# Side-chain swaps in a minibinder for bleomycin resistance protein

The target is a bacterial bleomycin resistance protein, which protects cells by sequestering the antibiotic bleomycin. The site addressed by this 75-residue minibinder consists mostly of loops, with some strand and helix residues.

Target sequence: MAFQPAIPVFRIFDYDQALAFYRDWLGFTVDWEHQYTPDYPRYLQISRGGTLLHLTEHHGDCTPGSKAVIHVDDADALHQEITSIRRHPRMNPSVQTMPWNAKVVEVTDPFGNKIWSHQSVG

Starting binder sequence: GKPEKDMSEDEQFLVVMARSAAVQFKYMAKTHPEEVTDDIEESARRFFDKEFLPAYGLTQKEYENIIKEIVRSYQ

Computed backbone of the complex, before any changes:
């Protein structure tokens, strides 16, 4: 029996700003969300392609300021998508070349979580 | 200050980021007290410059206002 892919969990501090970053800029889809009452902390699943993330307003679910590495087939294409086709008013990430023969596009959400979109090139 | 309901989306972004950075600075100070010196402002700048600043286009005024909020919230 093999494990299925892990789902990273990120701490968020504002629902609308999380959607603006993950859904509206990075092109994730909100799959479902759970909230016991309207004032209770929310917990969400978002996805894009084969990658799932969970976003939580609950302070006890994870440490704030986490990082996930997500493999992509084409870091340059992702970069073009999020800096040219869909621009963020403040963020202008770059494609970084790593000494282990990879390209990385790093983005940081408003809560300090980071995503490395990582492409091995050799 | 403006009431939160009258803020633009961009102003709300800055407020949310400043609050989040302040929470994380407190968490870092609790778990890694060696990273915070008696110069709280210098410690807050070093934290913010490392963890948040590279991701954002901030004016100097916006940057200084965020640092003030991190320091205010810590004290």
């Amino acid at each position: 029996m093999a494990f299925q892919p892990a789902i990273p969990v990120f701490r968020i501090f504002d629902y609308d700003q999380a959607l603006a970053f993950y859904r509206d800029w990075l092109g994730f889809t909100v799959d479902w969300e759970h909230q016991y009452t309207p004032d209770y902390p929310r917990y969400l699943q978002i996805s894009r392609g084969g990658t799932l993330l969970h976003l939580t307003e609950h302070h006890g679910d994870c440490t704030p300021g986490s990082k996930a590495v997500i493999h992509v087939d084409d870091a340059d294409a992702l970069h073009q998508e999020i800096t040219s086709i869909r621009r963020h008013p403040r963020m202008n990430p770059s494609v970084q070349t790593m000494p282990w023969n990879a390209k990385v596009v790093e983005v940081t959400d408003p809560f300090g979580n980071k995503i490395w979109s990582h492409q091995s090139v050799g | 200050g403006k009431p939160e309901k009258d803020m633009s989306e961009d102003e709300q972004f800055l407020v949310v980021m400043a609050r989040s950075a302040a929470v994380q600075f407190k968490y870092m100070a609790k778990t890694h007290p060696e990273e915070v010196t008696d110069d709280i402002e210098e410690s807050a700048r070093r934290f913010f410059d490392k963890e948040f600043l590279p991701a954002y286009g901030l004016t100097q005024k916006e940057y200084e206002n965020i640092i003030k909020e991190i320091v205010r919230s810590y004290q």

All structures and binding outcomes here come from computational prediction, not measurement. Each design is made from and compared with the parent, meaning the best design so far.

## S20L

Q: Ser20, in binder helix 1, lies against target Phe13 and Phe111. Is complex formation predicted to be favoured or disfavoured by S20L?

A: Disfavoured. No reliable binding pose emerges, perhaps because leucine is too large for the space beside these rings.

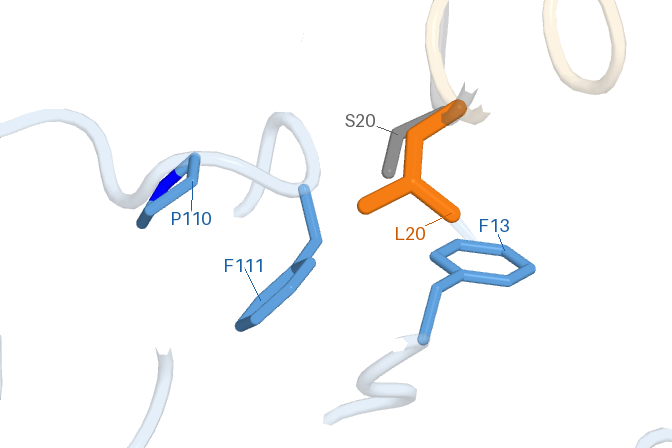
S20L overlaid on the parent's pose, with the old side chain gray, the new one orange, and target Phe13, Pro110 and Phe111 blue. Only one of the repeated predictions is pictured each time, with dashes for its possible hydrogen bonds; the text follows the consensus of the predictions, so the two can differ.

## L14W and V16F

Q: In binder helix 1, Leu14 touches target Arg90, while Val16 meets target Asp14, Gln17 and Phe111. What is the predicted effect of L14W with V16F on binding?

A: Negative. The binder cannot be placed confidently. Crowding is plausible, though neither swap can be blamed individually.

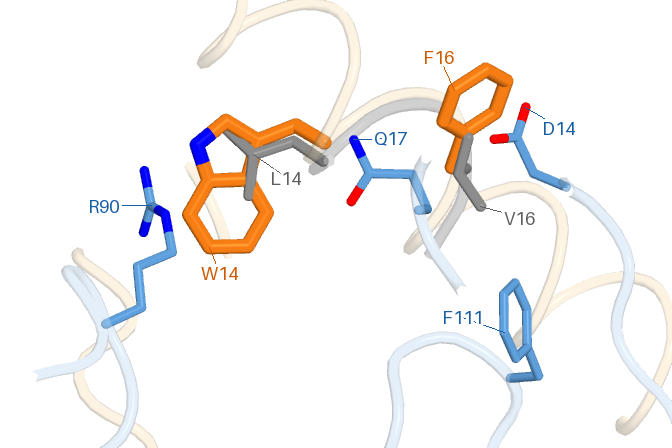
L14W and V16F overlaid on the parent's pose, with target Asp14, Gln17, Arg90 and Phe111.

## F13Q

Q: Binder Phe13, in helix 1, nestles against target His88, Arg90, Met91 and Pro110. Does F13Q sacrifice predicted binding strength?

A: Yes, it does, and the pose becomes uncertain. Flexible, polar glutamine probably cannot replace the ring's broad nonpolar surface.

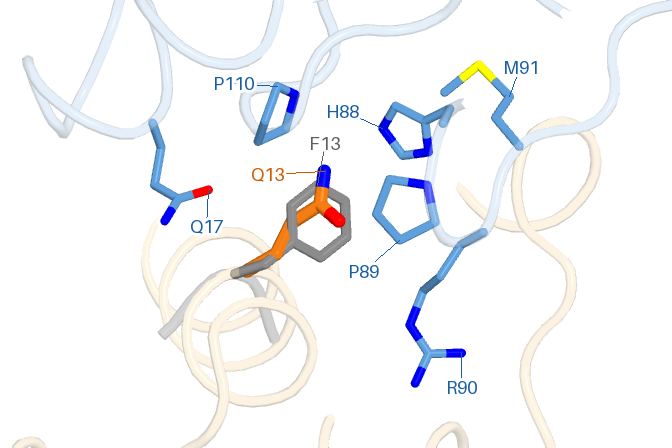
F13Q with target His88, Arg90, Met91 and Pro110.

## V16Y and S20D

Q: Binder Val16 and Ser20, a helical turn apart, both touch target Phe111. Can I order V16Y with S20D without expecting to lose binding?

A: No, predicted binding drops, with no dependable pose. Tyrosine's bulk, aspartate's charge beside aromatic rings, or both could be responsible.

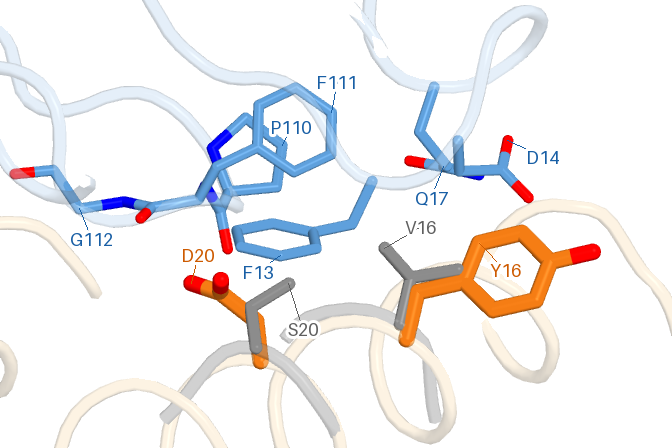
V16Y and S20D overlaid on the parent's pose, with target Phe13, Asp14, Gln17 and Phe111.

## Y56L

Q: Tyr56, in a binder loop, rests on target Met91 and hydrogen-bonds to the backbone of target Thr108 and Asp109. Does Y56L enhance modelled binding?

A: No, it reduces it and leaves the placement unresolved. Leucine is hydrophobic but may lack the reach and flat face this spot needs.

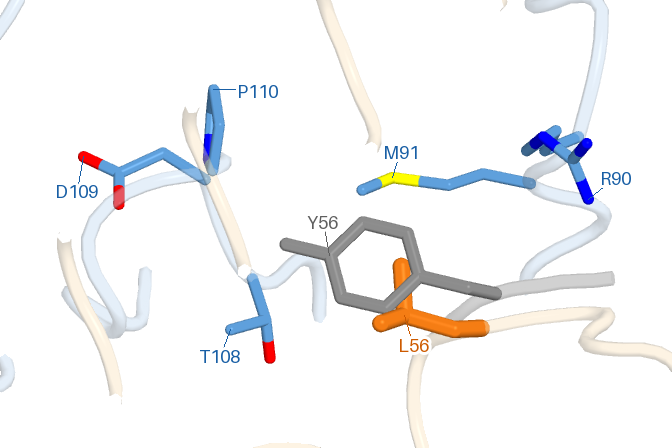
Y56L with target Met91, Thr108 and Asp109.

## V16F and M17I

Q: In binder helix 1, Val16 contacts target Asp14, Gln17 and Phe111, while Met17 only grazes target Pro110. Does the prediction favour or disfavour complex formation after V16F with M17I?

A: It disfavours it, giving no convincing pose. Every design with an aromatic residue at binder position 16 fares worse, which suggests limited room, but each carries another swap too.

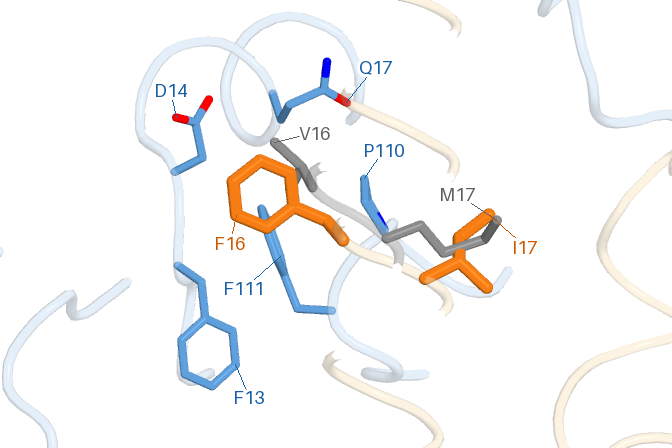
V16F and M17I with target Asp14, Gln17, Pro110 and Phe111.

## Y56S

Q: Binder Tyr56 spans target Met91 and the target backbone at Thr108 and Asp109. What is the computed effect of Y56S on binding?

A: Negative. The model settles on no clear arrangement. Serine keeps a hydroxyl but is presumably too short to fill the ring's place.

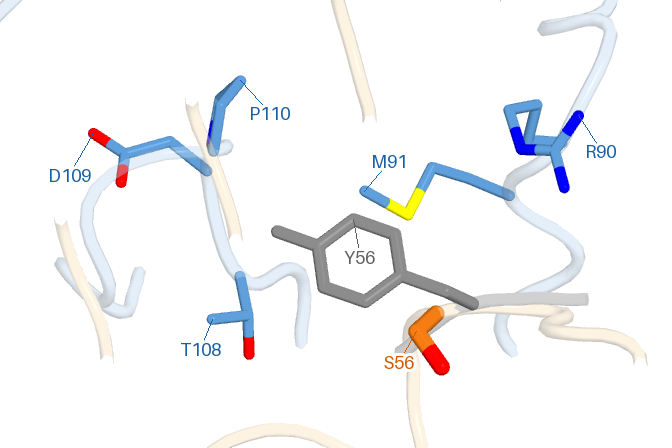
Y56S with target Met91, Thr108, Asp109 and Pro110.

## F13D

Q: The ring of binder Phe13 contacts target His88, Arg90, Met91 and Pro110. Does F13D sacrifice binding strength?

A: Yes, predicted strength falls, and no trustworthy pose remains. A negative charge near target Arg90 apparently cannot make up for lost aromatic packing.

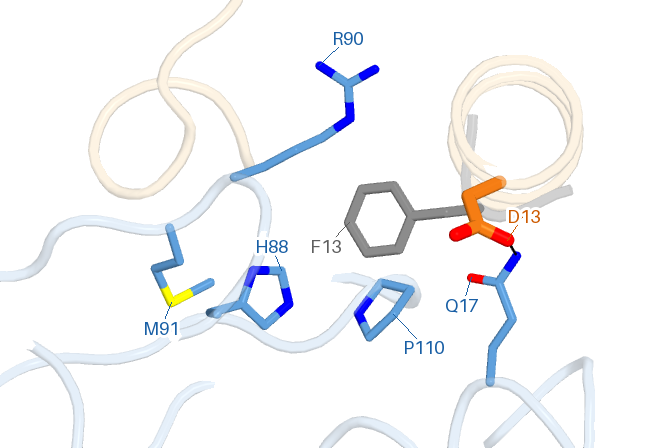
F13D with target His88, Arg90, Met91 and Pro110.

## E51W

Q: Glu51, in binder helix 2, hydrogen-bonds through its backbone to target Lys114. Can I order E51W without expecting weaker binding?

A: Yes, binding is predicted to hold about steady. Binder Trp51 keeps that bond, leans on target Lys114 and hydrogen-bonds to the backbone of target Gly112. These additions bring no clear benefit, so the starting design remains the parent.

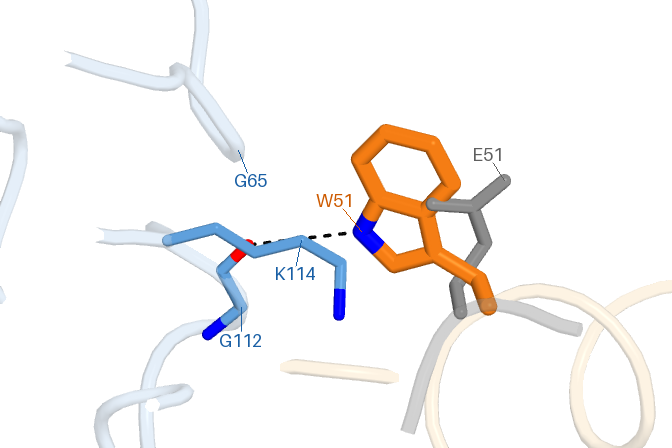
E51W with target Gly65, Gly112 and Lys114.

## Q24N

Q: Gln24, in binder helix 1, touches target Pro64 and hydrogen-bonds to the backbone of target Phe111. Does Q24N enhance binding?

A: Yes, predicted binding improves greatly. Binder Asn24 keeps those contacts and adds a hydrogen bond to the backbone of target Gly65. The shorter side chain seems to position its amide better between the target loops. This design becomes the parent.

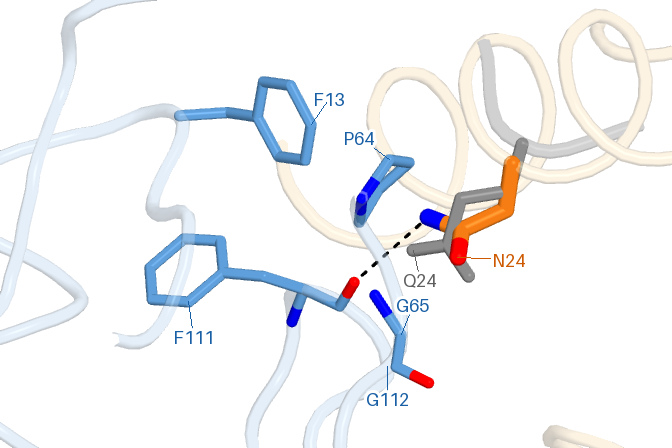
Q24N with target Pro64, Gly65 and Phe111.

## G57N

Q: Binder loop residue Gly57 uses its backbone to hydrogen-bond with target Arg90. Is modelled complex formation favoured or disfavoured by G57N?

A: Favoured. Binder Asn57 retains that bonding, packs against target Arg90 and hydrogen-bonds to the backbone of target Pro89 and Met91. Having a side chain to cover this loop probably helps. Contacts also shift elsewhere: binder Met17 settles onto target Pro110, binder Asn24 loses its packing with target Pro64, and binder Tyr56 trades its hydrogen bond to target Thr108 for packing. G57N joins Q24N in the parent.

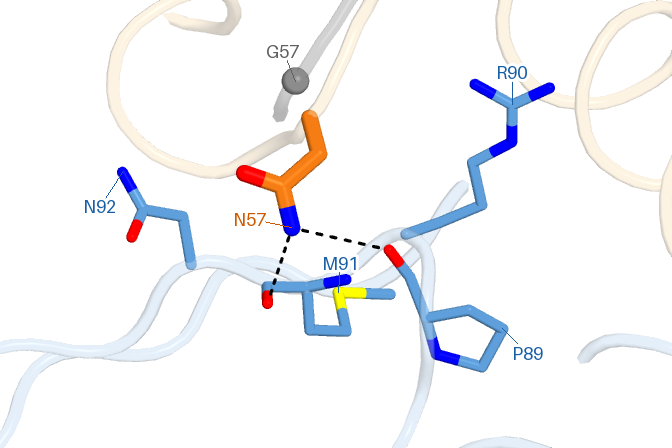
G57N with target Pro89, Arg90 and Met91.

## N24I

Q: Binder Asn24 links the backbones of target Gly65 and Phe111. What is the predicted effect of N24I on binding?

A: Negative. Binder Ile24 touches target Pro64, but its side chain cannot hydrogen-bond, which likely explains the decline. Binder Val23, Tyr27 and Phe52 also lose some packing.

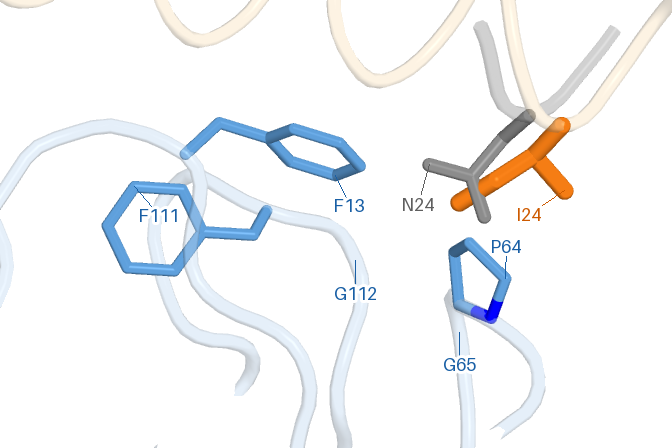
N24I with target Pro64, Gly65 and Phe111.

## D10E

Q: Asp10, in binder helix 1, forms a salt bridge with target Arg90. Does D10E sacrifice binding strength?

A: Yes, computed strength declines, although the salt bridge survives. Binder Glu9 loses its backbone hydrogen bond to target Gln17, and binder Glu4 comes near the like-charged target Asp14. These indirect changes may account for the cost.

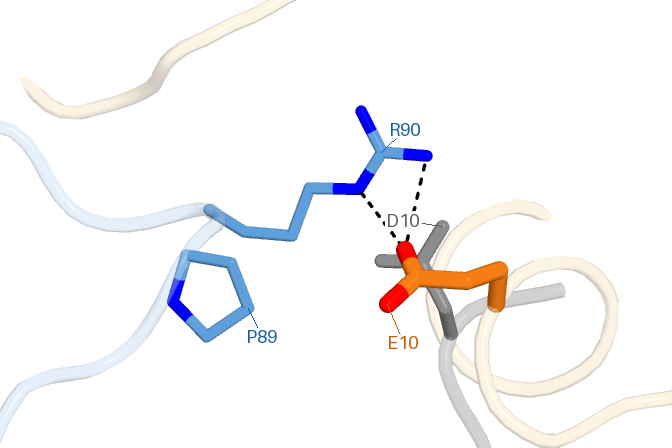
D10E with target Pro89 and Arg90.

## N24D

Q: The amide of binder Asn24 bonds to the target backbone at Gly65 and Phe111. Can I order N24D without expecting a loss of binding?

A: No, predicted binding drops sharply. Binder Asp24 merely brushes target Pro64, Gly65, Phe111 and Gly112. Aspartate matches asparagine in size but cannot donate hydrogen bonds to backbone carbonyls, and its charge is probably costly to bury.

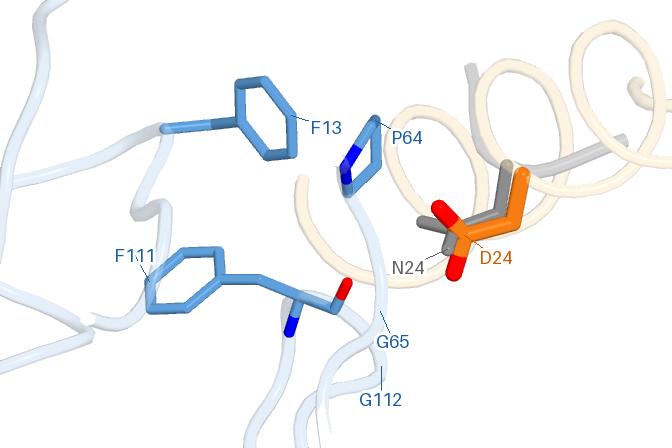
N24D with target Pro64, Gly65, Phe111 and Gly112.

## F52I

Q: Phe52, in binder helix 2, sits against target Phe111 and Gly112. Does F52I enhance binding?

A: No, modelled binding is much weaker. Binder Ile52 makes no lasting target contact, and binder Tyr56 loses its packing against target Thr108. The shorter, branched side chain probably cannot span the gap.

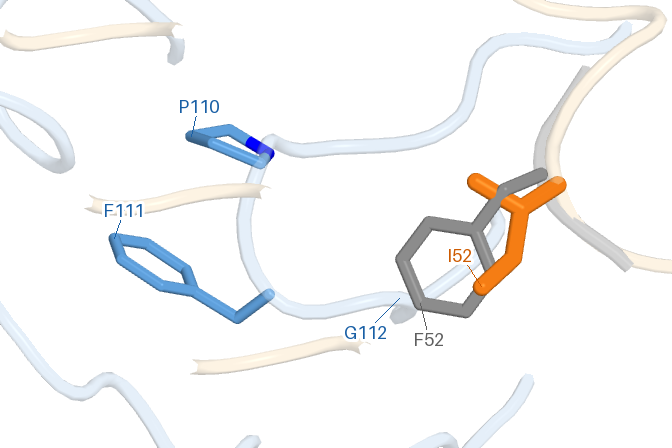
F52I with target Pro110, Phe111 and Gly112.

## N57F

Q: Binder Asn57 hydrogen-bonds with target Pro89, Arg90 and Met91. Is complex formation favoured or disfavoured by N57F?

A: Neither; the prediction is about the same. Binder Phe57 keeps the backbone bonds to target Arg90 and lies against target Arg90, Met91 and Asn92. Broader packing seems to offset the lost side-chain hydrogen bonds. The parent keeps Asn57.

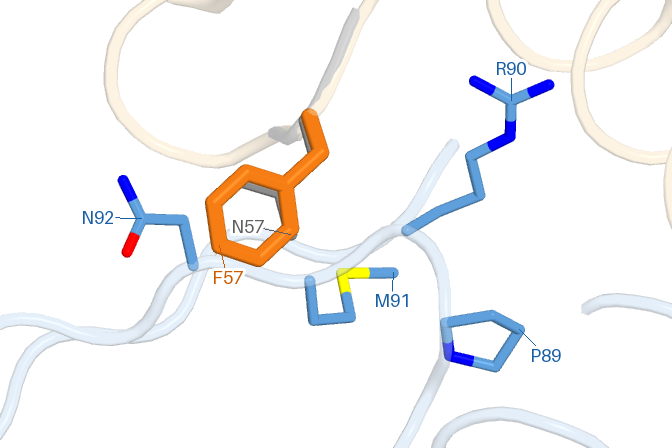
N57F with target Pro89, Arg90, Met91 and Asn92.

## M17L and Y56F

Q: Binder Met17 touches target Pro110, while binder Tyr56 contacts target Met91 and Thr108 and hydrogen-bonds to the backbone of target Asp109. What is the predicted effect of M17L with Y56F on binding?

A: Positive. Binder Leu17 stays on target Pro110, and binder Phe56 packs against target Met91, Thr108, Asp109 and Pro110. The tyrosine hydroxyl appears dispensable here, though the gain cannot be assigned to either swap alone. Both are carried forward.

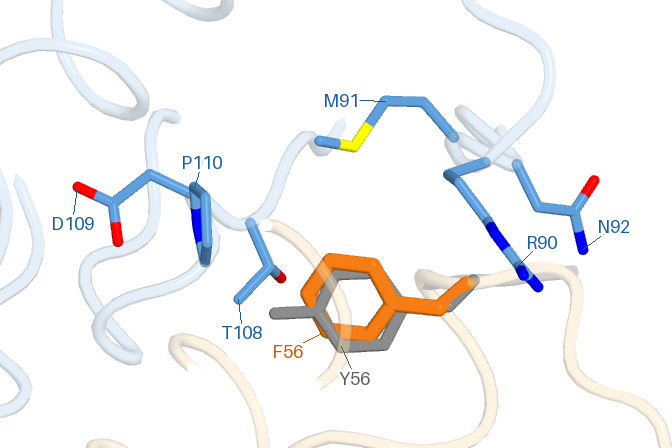
Y56F with target Met91, Thr108, Asp109 and Pro110.

## What this target wants from a binder

The best design overall combines M17L, Q24N, Y56F and G57N. It is predicted to bind far better than the start, with a confidently modelled interface.

Final binder sequence: GKPEKDMSEDEQFLVVLARSAAVNFKYMAKTHPEEVTDDIEESARRFFDKEFLPAFNLTQKEYENIIKEIVRSYQ

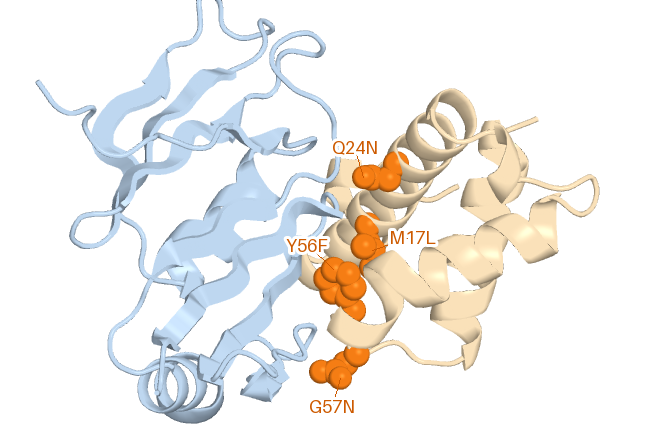
The final complex, with the target pale blue, the binder pale orange and side chains that differ from the start as orange spheres.

The predictions favour aromatic rings at binder positions 13, 52 and 56, covering the target surface around Met91, Pro110 and Phe111. The smaller aliphatic or polar replacements tried there all fare worse. At binder position 24 they favour asparagine, a short, neutral amide that bonds to the target backbone, over longer, nonpolar or acidic alternatives.

Near target Arg90, the predictions prefer aspartate to glutamate at binder position 10, and asparagine or phenylalanine to glycine at 57. Leucine at binder position 17 does well alongside Phe56, and position 51 accepts glutamate or tryptophan.

Finally, they favour keeping binder Val16 and Ser20 compact. Avoid bulk at position 20, and be wary of charge there or rings at 16, although those are tested only in paired swaps.